# Designing a minibinder for a TetR-like protein

The target is a TetR-like C-terminal domain-containing protein from an unclassified Mesorhizobium.

Target sequence: AGKPAIYRWWPSKAALLLEVYQRQKRVEVPDTGRLEEDLVGFLKNLFTHWRETSSGSVFRSLIAEAQSDETAAAALADYSLGRRSHTGQIIERAKARGEIPAGVDSAVVADLIASFAWRHLLTNRLDEDEAAIGKAVNYVMRGIAAPAP

Starting binder: SKELEKAKKELEEKAEDKLADVKDVLKKAKKSGGKDARKENKKVLDLVVDMAEDVMDFLDKMKDDADEAESFARKIFDKFLDLVLKLEDAIFQ

A model of the two together, with the target as the first chain:
Amino acid sequence: AGKPAIYRWWPSKAALLLEVYQRQKRVEVPDTGRLEEDLVGFLKNLFTHWRETSSGSVFRSLIAEAQSDETAAAALADYSLGRRSHTGQIIERAKARGEIPAGVDSAVVADLIASFAWRHLLTNRLDEDEAAIGKAVNYVMRGIAAPAP
Amino acid sequence: SKELEKAKKELEEKAEDKLADVKDVLKKAKKSGGKDARKENKKVLDLVVDMAEDVMDFLDKMKDDADEAESFARKIFDKFLDLVLKLEDAIFQ
Repeated sequence: AGKPAIYRWWPSKAALLLEVYQRQKRVEVPDTGRLEEDLVGFLKNLFTHWRETSSGSVFRSLIAEAQSDETAAAALADYSLGRRSHTGQIIERAKARGEIPAGVDSAVVADLIASFAWRHLLTNRLDEDEAAIGKAVNYVMRGIAAPAP
Repeated sequence: SKELEKAKKELEEKAEDKLADVKDVLKKAKKSGGKDARKENKKVLDLVVDMAEDVMDFLDKMKDDADEAESFARKIFDKFLDLVLKLEDAIFQ
């Protein structure tokens, strides 16, 4: 068989998977003015999106490619950094409106939320109920809330 | 050229065949009530990857007409993917 063509459109399988994933509908982040509600809503919307479309399979495949292909790993890392920044902006807005302390590290909070989501994706637990999602978010919120006087 | 026009038609037919397969897979996913559609969602992904491979084979075959071939292939792939995504939305509303 002939060698594969040079990947002019998709230099790696990861590049194809990212194009497919980014073409799919964006997951809505609620904007209620309350961080806890917005994070719960975001996670619910993300799990529904991953469960009800091929996007969950696409992102699982991207993560799988990243485990054995350095180009794929770099692409995933780059994509994840952008998503961390986007989620971080949501948390920065909560700081700006006085909802949580200014010293909270928005990037770390974003990582905790993403980690919860990725674990569920990778273990196929996208039907997690709202109460469990609420508990996870509540634990994060309690860890970053201002101390009681 | 005649070679390019024949290859274009073949690519369109492959896209149509794969889209029909996507429709069948999504009908099965809907019948399961969405409870555990992992297999069906993986099959949809596999069909999208297969379509991308068909596009790349077409581009390799049509190197001598590269600009026209690329424009056509991009149109076909974008249309295919848009229809796949619309079918997902329609089935799971």

All structures and binding effects here are computed, and only experiments could confirm them.

## The ends and centre of the binding face

Trial 1. What does the binder replacement G34L do to binding?

Result: Predicted binding is essentially unchanged. G34, in helix 2, has no lasting target contact, and leucine only grazes target R51. The starting binder remains the parent sequence, which changes only when a trial improves on it.

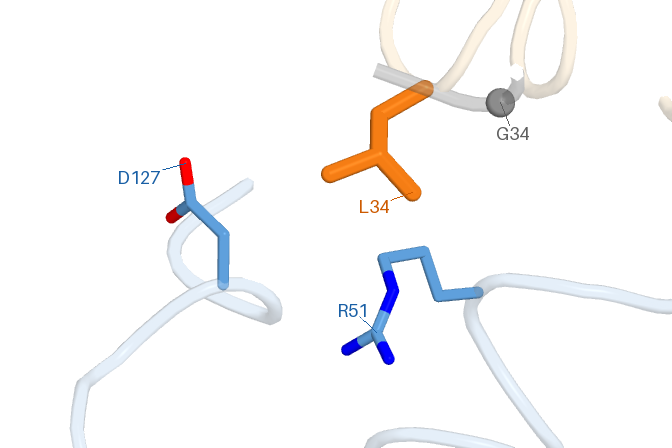
G34L beside target R51 and D127, with the old residue gray, the new one orange and the target blue. Throughout, dashed lines are the polar contacts of just the one model drawn; the description keeps to bonds found in a majority of the models.

Trial 2. How would L85A with E88Q change the interaction?

Result: It is predicted to weaken greatly. In helix 3, L85 rests against target R23 and Q24, whereas alanine scarcely reaches R23. Q88 keeps the hydrogen bonds to target S54 and adds bonding to Q24, but loses E88's packing against T53 and S54. Reduced packing may be the cause, though neither replacement is tested alone.

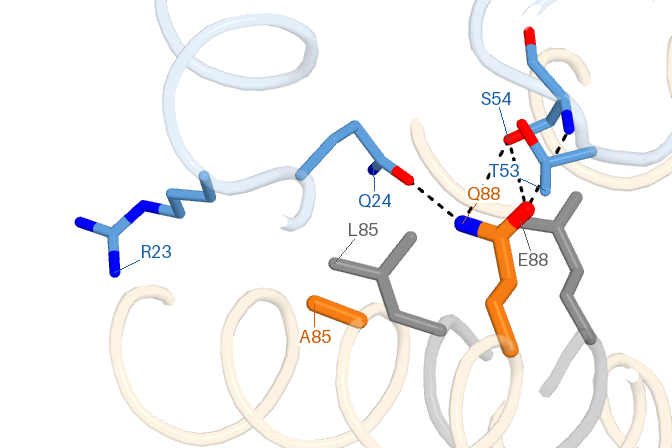
L85A and E88Q with target R23, Q24, T53 and S54.

Trial 3. How does the A52K and E70L variant bind compared with the parent sequence?

Result: It is modelled as binding far more weakly. A52, in helix 2, fits against target W10 and L16, and lysine retains only W10. In helix 3, L70 trades a salt bridge with target R8 for contact with W9. The binder shifts, and its V55, M56 and A73 lose tryptophan contacts. A long, charged lysine probably suits this hydrophobic patch poorly, but the missing bridge may also matter.

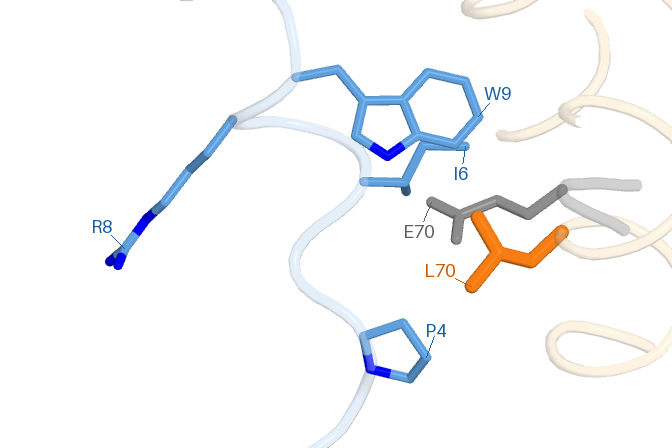
E70L with target P4, I6, R8 and W9.

Trial 4. What's the likely effect of E88P?

Result: A large loss in binding is predicted. Proline gives up E88's packing and hydrogen bonds around target T53 and S54. The binder moves, and its N41 no longer bonds to the backbone of target R51. Proline cannot replace the carboxylate's bonds and may also distort helix 3.

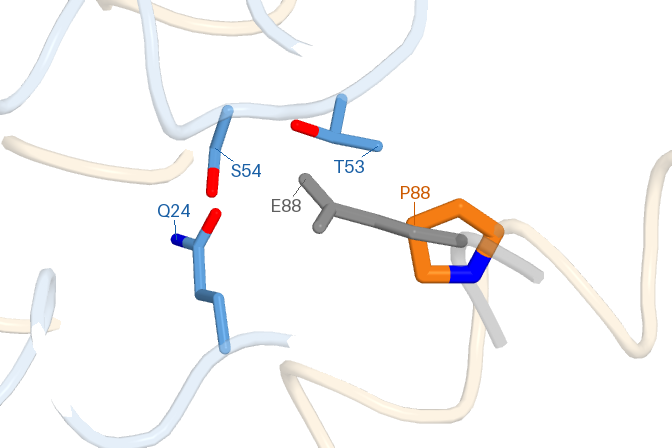
E88P with target Q24, T53 and S54.

## Charged side chains and their neighbours

Trial 5. Does D78T disrupt association with the target?

Result: Yes, predicted association suffers severely. D78, in helix 3, forms a salt bridge with target R23 despite lying near the negative E19. Threonine only brushes R23, and binder R74 loses its bridge to target E19. The aspartate's attraction seems to outweigh the nearby repulsion.

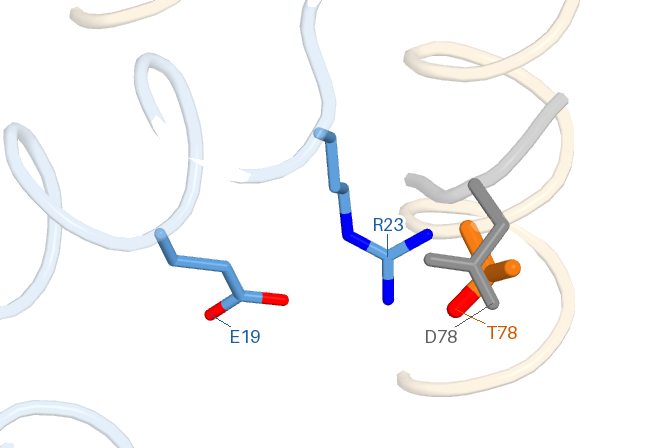
D78T with target E19 and R23.

Trial 6. Would R38K with R74K make a stronger or a weaker candidate?

Result: Much weaker, by prediction. R38, in helix 2, contacts target N124; lysine keeps this but also lies against the positive R60. In helix 3, K74 retains contact with target W9 but loses the bridge to E19. Binder D82's bridge to target R23 also disappears. Conserving charge is apparently not enough, although the two replacements' effects cannot be separated.

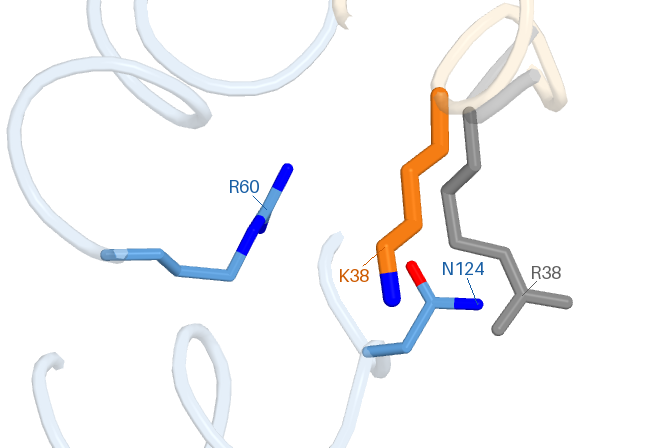
R38K with target R60 and N124.

Trial 7. What do K42R and E88S together do to binding?

Result: They impair predicted binding. Position 42, in helix 2, only skims target S57 with either side chain. Serine loses E88's hold on target T53 and S54, while binder N41 and M56 lose contacts with target R51 and W10, respectively. Serine's short reach is the likelier cause, though it is not isolated.

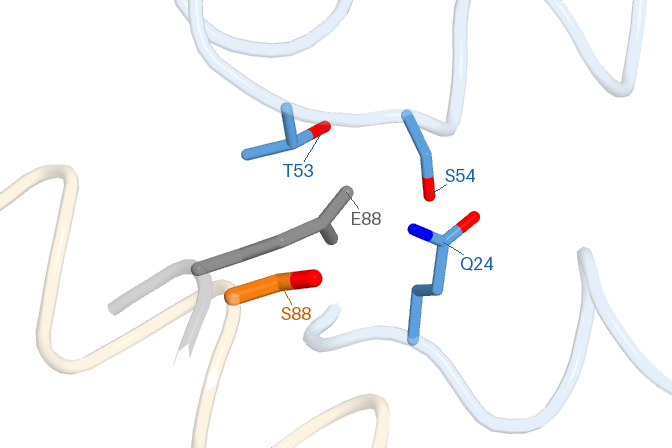
E88S with target Q24, T53 and S54.

Trial 8. How would D60A change the interaction?

Result: Little change is expected. D60, in helix 2, lightly touches target P4, and alanine is similarly marginal against I6. This charge seems dispensable.

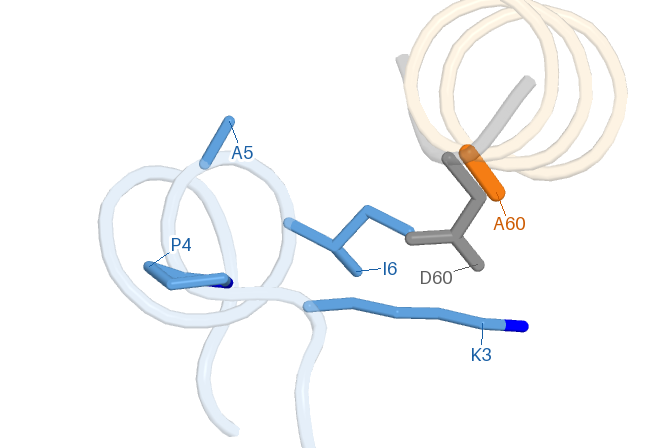
D60A with target K3, P4, A5 and I6.

Trial 9. How does the L81M variant bind compared with the parent sequence?

Result: Its computed binding is about the same. Methionine, another hydrophobic residue, preserves this helix 3 position's packing against target V20 and R23. Binder D82 loses its bridge to target R23, which suggests that this bridge is not essential.

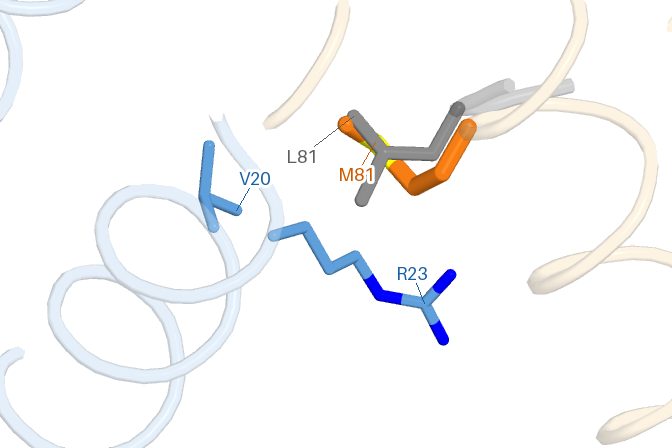
L81M with target V20 and R23.

## Along binder helices 2 and 3

Trial 10. What's the likely effect of N41V?

Result: The prediction is a large loss in binding. N41, in helix 2, hydrogen-bonds to the backbone of target R51 and T53 and lies against T53 and S54. Valine keeps only the S54 contact. It appears to surrender the polar bonds without reaching far enough to compensate.

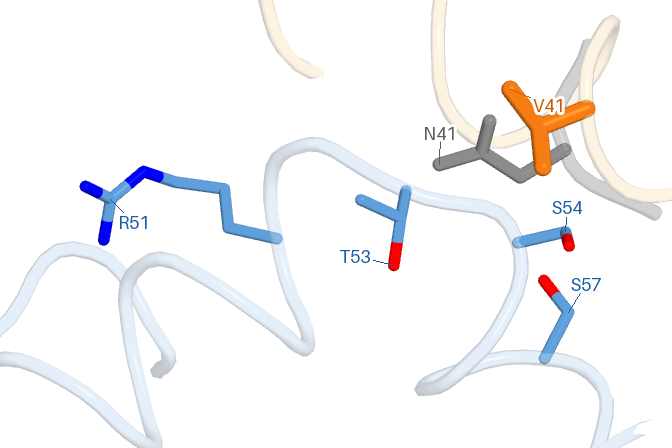
N41V with target R51, T53, S54 and S57.

Trial 11. Does D36N with L81K disrupt association?

Result: Yes, the predicted disruption is severe. The variant cannot be placed reliably on the target, so its contacts are unknown. In the parent sequence, D36 in helix 2 has no stable partner, while L81 meets target V20 and R23. Since methionine is tolerated there, a positive charge beside valine and arginine is the more plausible problem.

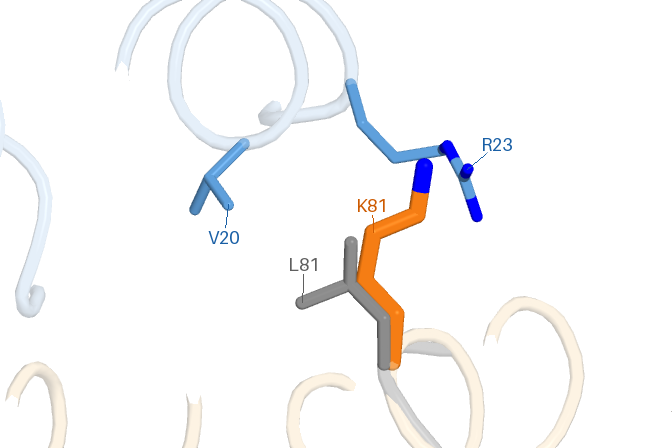
L81K, overlaid on the parent sequence's pose, with target V20 and R23.

Trial 12. Would E70F with F92E make a stronger or a weaker candidate?

Result: Far weaker, according to the computation. These helix 3 replacements remove the carboxylate that pairs with target R8 and put a negative charge where F92 grazes target E52. Either could hurt, but the modelled placement is too uncertain to show new contacts.

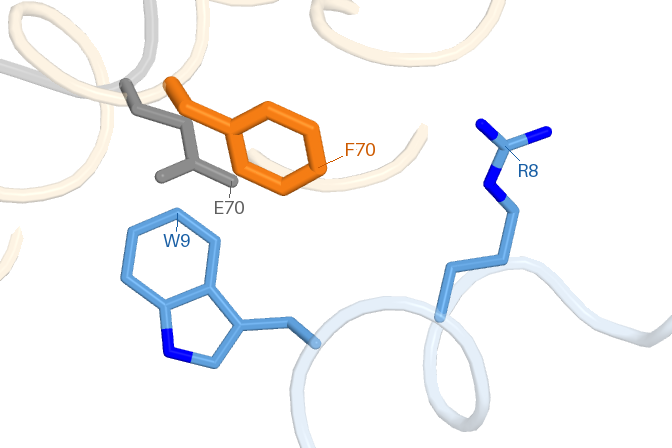
E70F with target R8 and W9.

Trial 13. What does F77W do to binding?

Result: It enhances predicted binding. F77, in helix 3, sits against target W10 and L16. Tryptophan keeps both, reaches W9 and hydrogen-bonds to E19, so its larger ring and NH group probably explain the gain. Elsewhere, binder F92 settles against target E52, and binder R74 loses both its bridge to target E19 and its unfavorable proximity to R23. F77W joins the parent sequence.

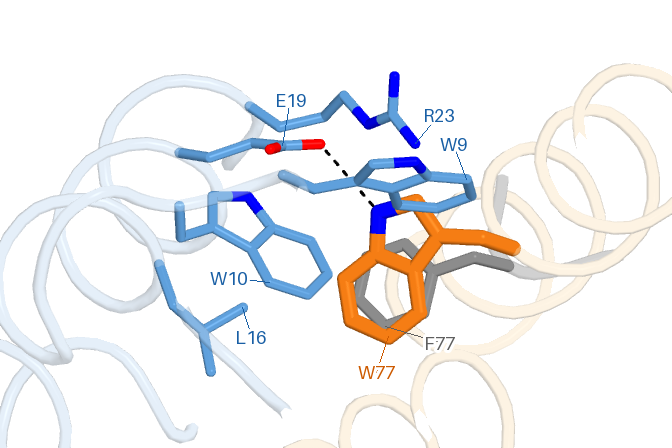
F77W with target W9, W10, L16, E19 and R23.

Trial 14. How would N41F with V48I change the interaction?

Result: They are predicted to strengthen it. Phenylalanine forfeits asparagine's hydrogen bonds but spreads across target E52, T53 and S54, a reach that valine lacks. Also in helix 2, I48 makes firm contact with target V20, which V48 hardly reaches. Broader packing may offset the lost bonds, though neither replacement can be credited alone. Both join the parent sequence.

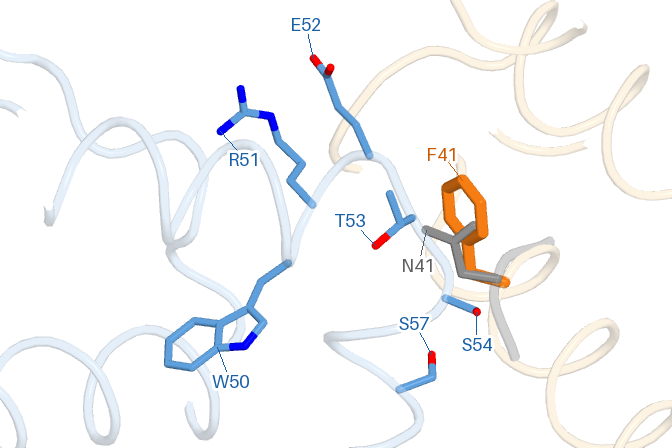
N41F with target W50, R51, E52, T53, S54 and S57.

## The rim of the interface

Trial 15. How does the D57N variant bind compared with the parent sequence?

Result: It is expected to bind about equally well. Neither side chain at this helix 2 position engages the target steadily, so removing the charge probably matters little.

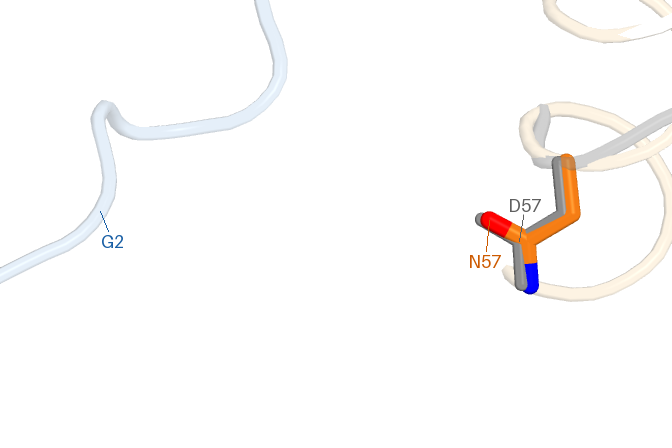
D57N with target G2.

Trial 16. What's the likely effect of K35R?

Result: No real change in binding is predicted. This helix 2 position stays positive and still has no persistent target contact.

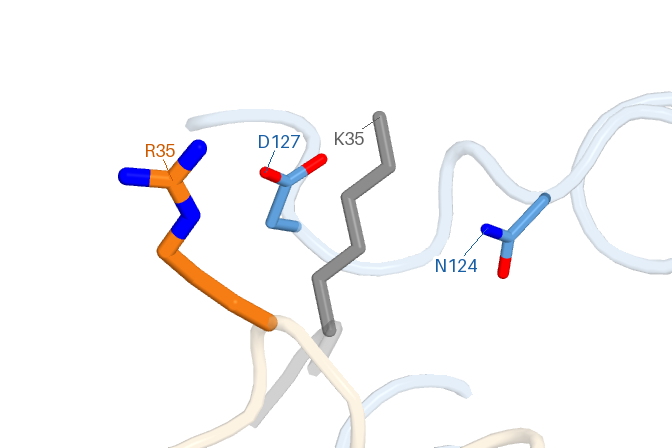
K35R with target N124 and D127.

Trial 17. Does K35N with A66D disrupt association?

Result: No, computed association is about the same. Unlike lysine, N35 makes hydrogen bonds with target N124 and L126 and nestles against N124 and D127. In helix 3, D66 loses alanine's faint contact with target R8. The contacts do not explain why the new bonds bring no gain, and neither replacement is kept.

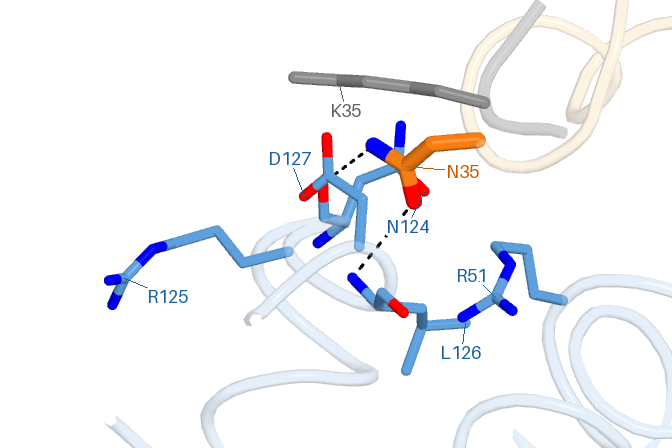
K35N with target R51, N124, R125, L126 and D127.

## The whole interface

The best design carries N41F, V48I and F77W, and its predicted binding is far better than the starting binder's.

Final sequence: SKELEKAKKELEEKAEDKLADVKDVLKKAKKSGGKDARKEFKKVLDLIVDMAEDVMDFLDKMKDDADEAESFARKIWDKFLDLVLKLEDAIFQ

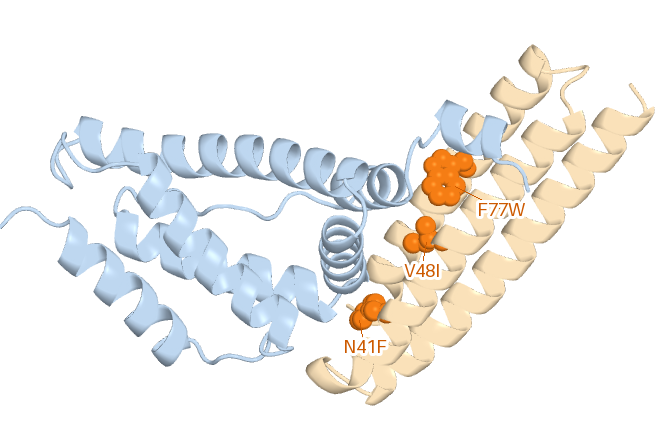
The final complex, with the target pale blue, the binder pale orange and the replaced side chains as orange spheres.

The predictions favor a hydrophobic face on binder helices 2 and 3 that covers target W9, W10, L16 and V20. Tryptophan at binder position 77 has the clearest support, combining packing with a hydrogen bond to target E19. Leucine or methionine suits position 81, and the best design retains a small alanine at 52. Phenylalanine at 41 and isoleucine at 48 are favored as a pair.

Around that face, the predictions favor binder D78 opposite target R23 and binder E88 against target T53 and S54. Paired trials also support keeping the binder's R38, E70, R74, L85 and F92, with less certainty about each. They argue against valine at 41, threonine at 78 and proline at 88, and probably against serine at 88 or lysine at the hydrophobic positions 52 and 81. The replacements tried at 34, 35, 57, 60 and 66 offer no predicted advantage.